# Designing a minibinder against a HigA family antidote protein

The surface this binder covers is mostly helical, a patch of leucine, methionine and aromatic side chains with charged residues around it. It belongs to a HigA family addiction module antidote protein from Betaproteobacteria. Every structure and binding outcome here comes from computation rather than experiment.

Target sequence: MTEAAQQLGVTRTALSRVLNGHAAISPEMARRIEAWLGPDRGGRAELWLGMQLDYDLWVAEQKPAPKVVRAPELVSA

Starting binder, 84 residues: SLSLLEFARRHPEAAERAMRILASQGGRRINRREIIDAIASAYRGDPDRAERVRRALERAEETPPHAILLAFVIFHLLRERERQ

Backbone model:
């Protein structure tokens, strides 16, 4: 893990928090992972951010539906 | 089950599968179920192990699927460098 954190240019703690699920993959981290893998291995930033988005939504959906007042109809009023 | 890197060390065939997942996506998103299925398929020839791997990944509620994939990628690339 120490070598991977050094290659990514992040602290060991920052990488560990991502790997333990205690921190999200940020856009900055996703760009670092993309650069680290290079063009031939795949794993572009959009892939990591998309997986993070899907996971964050899944987590939110495990909670009770939020109580929200429906927005007013959008008409020329 | 305690940490994703320890899990990856115990399942090295899955690390090679993780690299193939990355190479094959081309920018298409992959959801949690697809990640788990792809990793477990690395052990297709050992159904008992494939099922144990699948169940461990399914039970890791606090473990995001992309963290699992990243752990396997890290393990794979560091192992390649150590082989010299």

The binder's fifth helix supplies most of the contacts, with help from helix 2 and nearby loops. Each variant makes one mutation in the current lead, the best binder so far.

## Both ends of helix 5

After the P64F mutation, does predicted binding go down?

Result: Yes, sharply. Binder P64, in the loop just before helix 5, rests against target G21 and Y55. With phenylalanine, the binder cannot be placed reliably on the target. The compact, rigid proline may shape this turn in a way a large ring cannot.

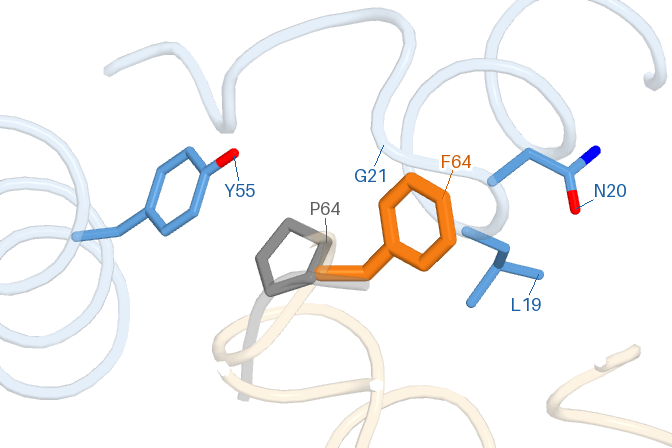
P64F near target L19, N20, G21 and Y55, with the old side chain gray, the new one orange and target residues blue. Only one of the repeated predictions is pictured each time, with dashes for its possible hydrogen bonds; only those that persist from model to model count as bonds in the text.

What does L77G do to the modelled strength of the complex?

Result: It weakens it. Binder L77, late in helix 5, lies against target W36 and R41, which glycine only grazes. Helix 2 loses contacts too, though others form elsewhere. The likely costs are lost hydrophobic surface and a floppier helix.

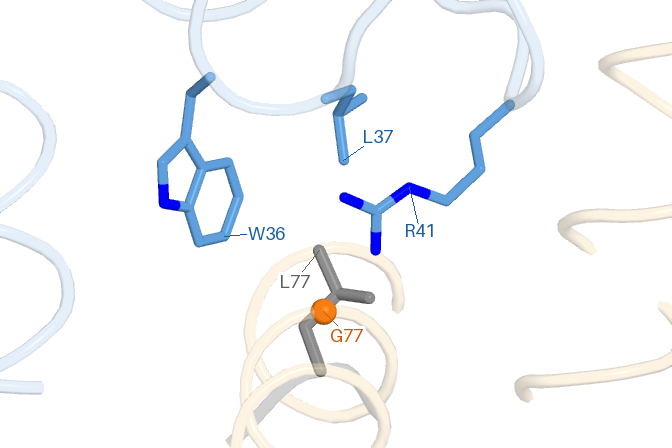
L77G with target W36, L37 and R41.

## Helix 2 and the loops

Does the G45D variant gain or lose predicted affinity?

Result: It gains, and becomes the current lead. Neither residue at this binder loop position keeps a contact with the target, but binder L22 now reaches target L37. Aspartate may steady the loop, though the contacts do not establish a cause.

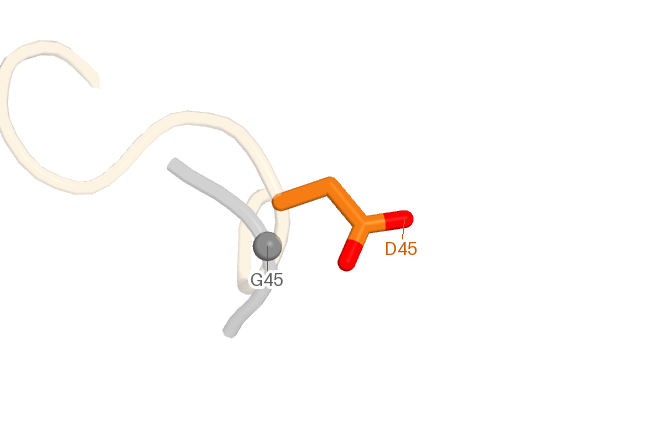
G45D, with no target residue close enough to draw.

What is Q25R expected to do to binding?

Result: It impairs binding severely. In this lead, position 25 of helix 2 holds no lasting target contact as glutamine or arginine. Elsewhere, binder M19 trades target R41 for L47 and W48, and binder L5 leaves target M1 and L19, suggesting a less favorable seating of the binder.

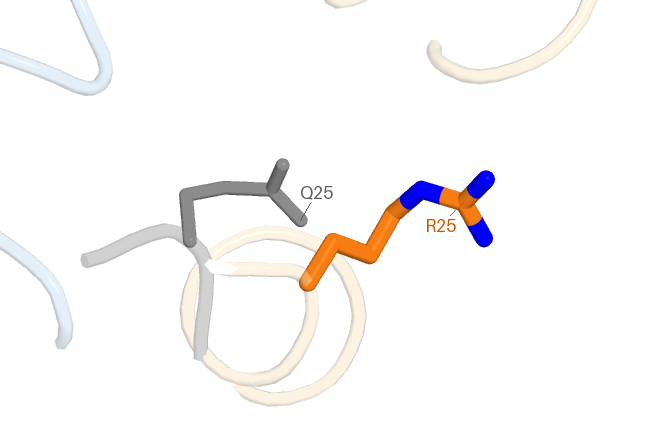
Q25R, with the old binder laid onto the new pose and no target residue close enough to draw.

Should we expect R28P to boost binding?

Result: No, expect a decline. Binder R28, in the loop after helix 2, brushes target L47. Proline also skims target E46, G50 and M51 without settling against them, and binder L22 loses target L37. Its restricted backbone may suit this loop poorly.

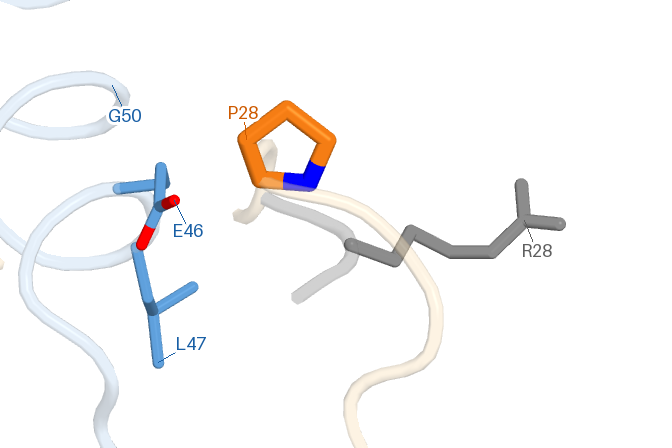
R28P with target E46, L47 and G50.

## The middle of helix 5, and helix 3

Is A71F predicted to improve on the current lead?

Result: No, it is a step backward. Binder A71 in helix 5 lightly touches target L19. Phenylalanine reaches target M1, but binder L5 loses both M1 and L19, and binder L22 loses target L37. The ring seems to displace more than it adds.

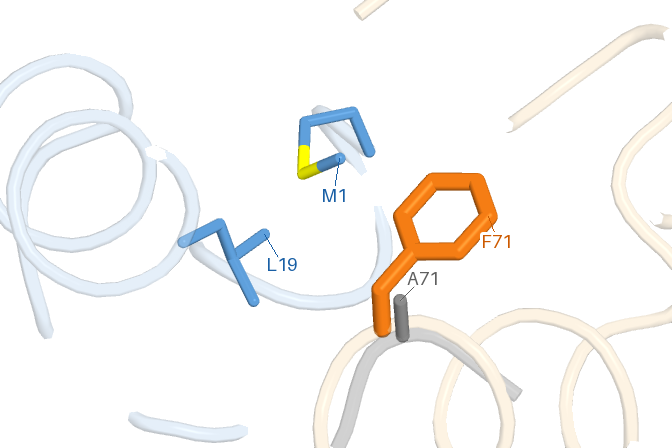
A71F with target M1 and L19.

Does computed binding fall after the I39A mutation?

Result: No, it rises, and the current lead is now G45D+I39A. This helix 3 position has no stable target contact before or after. Binder L22 and I30 both gain target L47, while binder L5 loses target L19. The smaller side chain may let the binder settle differently.

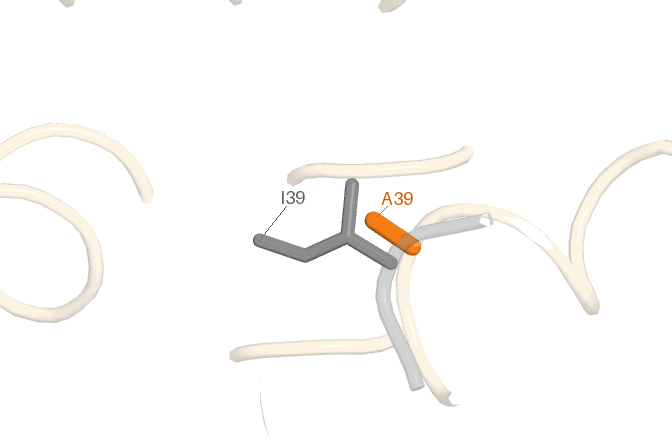
I39A, with no target residue near enough to show.

How does L70A affect the predicted strength of the complex?

Result: It weakens it greatly. Binder L70, in helix 5, nestles among target L19, I33 and W48. Alanine yields no dependable model of the complex, probably because a methyl group cannot fill that hydrophobic space.

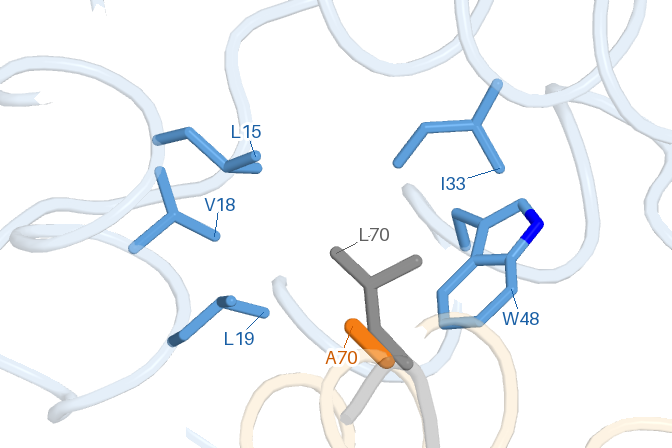
L70A with target L15, V18, L19, I33 and W48.

Is the A71E variant predicted to gain or lose affinity?

Result: It loses a great deal. Glutamate presses closer to target L19 than alanine does, but placing a charge against leucine is probably costly. Binder L5 also loses target M1, binder R29 no longer lies snugly against target D54, and binder E62 loses its backbone hydrogen bond to target Y55.

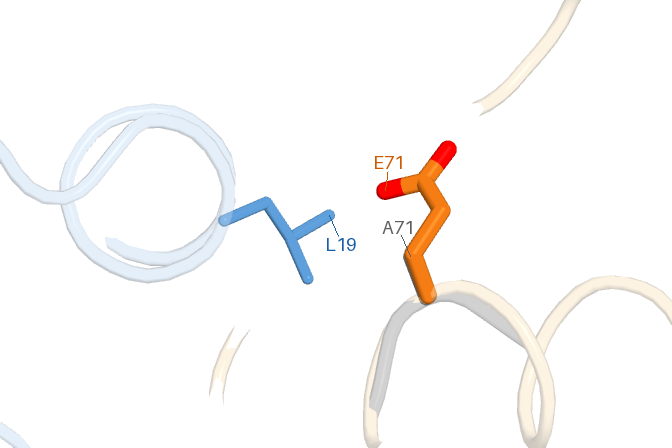
A71E with target L19.

## Around target Y55 and W36

What does P64Y do to modelled binding?

Result: It impairs it badly. Tyrosine in this binder loop keeps target Y55 but exchanges G21 for Q52, and binder H66 loses its own contact with Y55. As with phenylalanine, an aromatic ring appears to be a poor substitute for proline at the entrance to helix 5.

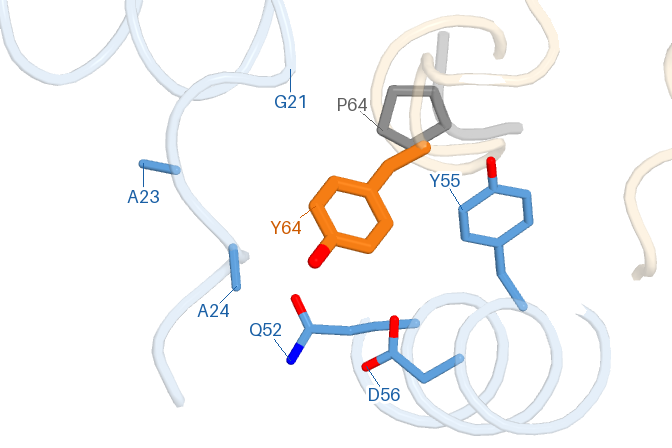
P64Y with nearby target residues, including G21, Q52 and Y55.

Is a boost in binding to be expected from L77Y?

Result: No, a decline is predicted. Tyrosine keeps target R41 but moves from W36 to L37. Binder M19 loses target R41, and binder I30 loses target L47. Both replacements at 77 give up close contact with W36, which suggests that leucine's fit there matters.

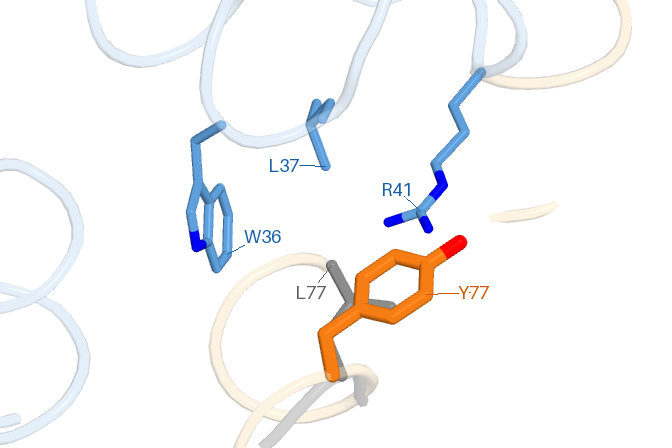
L77Y with target W36, L37 and R41.

Does E62N come out ahead of the current lead in the predictions?

Result: No, they are roughly equal, and the lead keeps E62. This binder loop residue makes a backbone hydrogen bond to target Y55 either way, which may be why removing its charge matters little.

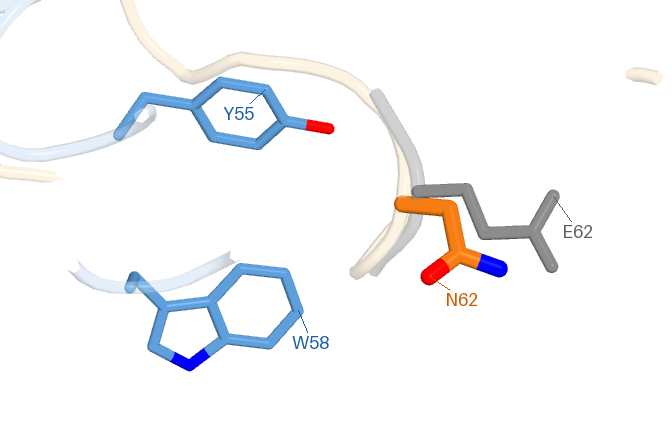
E62N with target Y55 and W58.

## Around target R41 and W48

With Q25R added to G45D+I39A, does predicted binding go down?

Result: No, it goes up, and Q25R joins the current lead. Here binder Q25 lies against target L47, while arginine finds no regular partner, so the contacts do not explain the gain. Only I39A separates this variant from the earlier Q25R, so the mutation's effect appears to depend on its background.

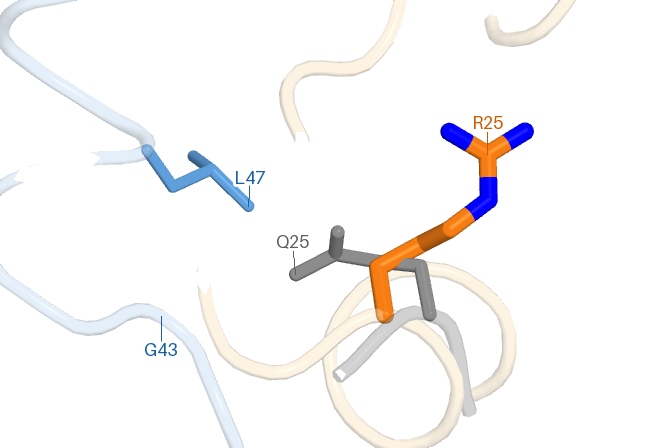
Q25R with target G43 and L47.

What does M19L do to the computed strength of the complex?

Result: It weakens it markedly. Binder M19 in helix 2 leans on target R41, which leucine scarcely reaches. Methionine's longer, flexible chain may be better at following the arginine side chain.

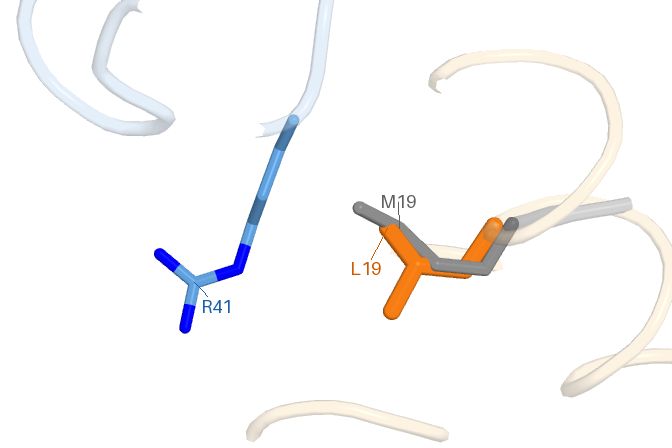
M19L with target R41.

Does the V73W variant gain or lose modelled affinity?

Result: It loses heavily. Binder V73 in helix 5 meets target W36, whereas tryptophan meets target L37 and R41. Binder M19 loses R41, and binder L22 shifts from target G43 to G42 and M51. The bulky ring plausibly crowds helix 2.

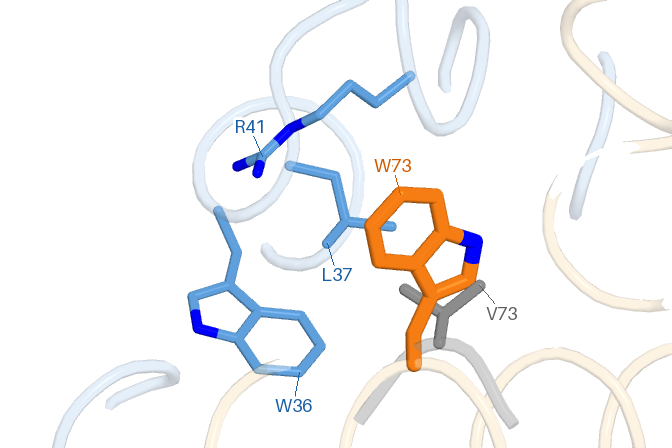
V73W with target W36, L37 and R41.

Should we expect L70A to boost binding now that the lead carries Q25R?

Result: No, expect a steep decline. Without the leucine that meets target L19, I33 and W48, the binder again has no reliable placement. That hydrophobic filling seems necessary in both backgrounds.

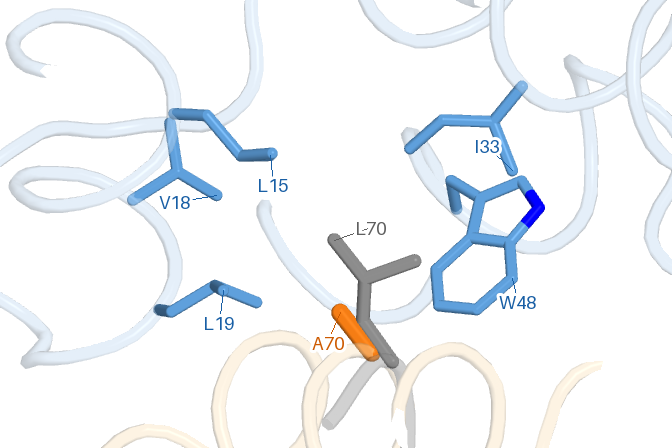
L70A with target L15, V18, L19, I33 and W48.

## The whole interface

The best design is G45D+I39A+Q25R, predicted to bind far better than the start.

Final sequence: SLSLLEFARRHPEAAERAMRILASRGGRRINRREIIDAAASAYRDDPDRAERVRRALERAEETPPHAILLAFVIFHLLRERERQ

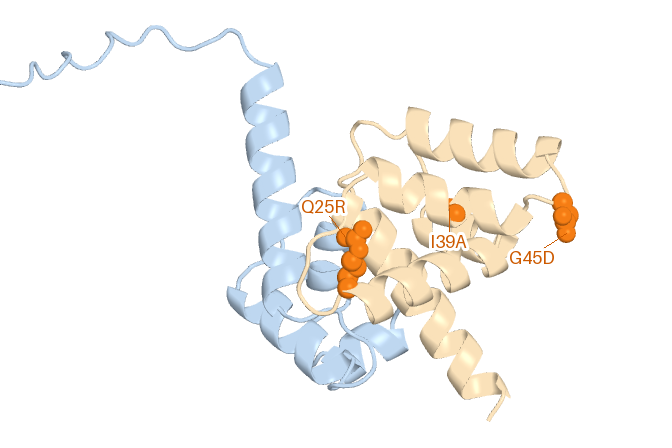
The final complex, with the target pale blue, the binder pale orange and the side chains changed by G45D+I39A+Q25R as orange spheres.

The predictions favor a binder whose helix 5 presents medium-sized aliphatic side chains: L70 against target L19, I33 and W48, and V73 and L77 against target W36. They also favor proline at binder position 64, a small uncharged residue at 71, and methionine at 19 beside target R41.

Other modelled contacts go untested by mutation. Binder H66 hydrogen-bonds to target Q52, binder I74 extends the hydrophobic face, and binder R29 and R81 form salt bridges with target D54 and E3, respectively.

The predicted gains come from binder D45, A39 and R25, none of which holds a steady target contact, and R25 helps only once A39 is present. On the binder, the predictions argue against the aromatic replacements tried at 64, 71, 73 and 77, glutamate at 71, proline at 28, and cutting back the leucines at 70 and 77.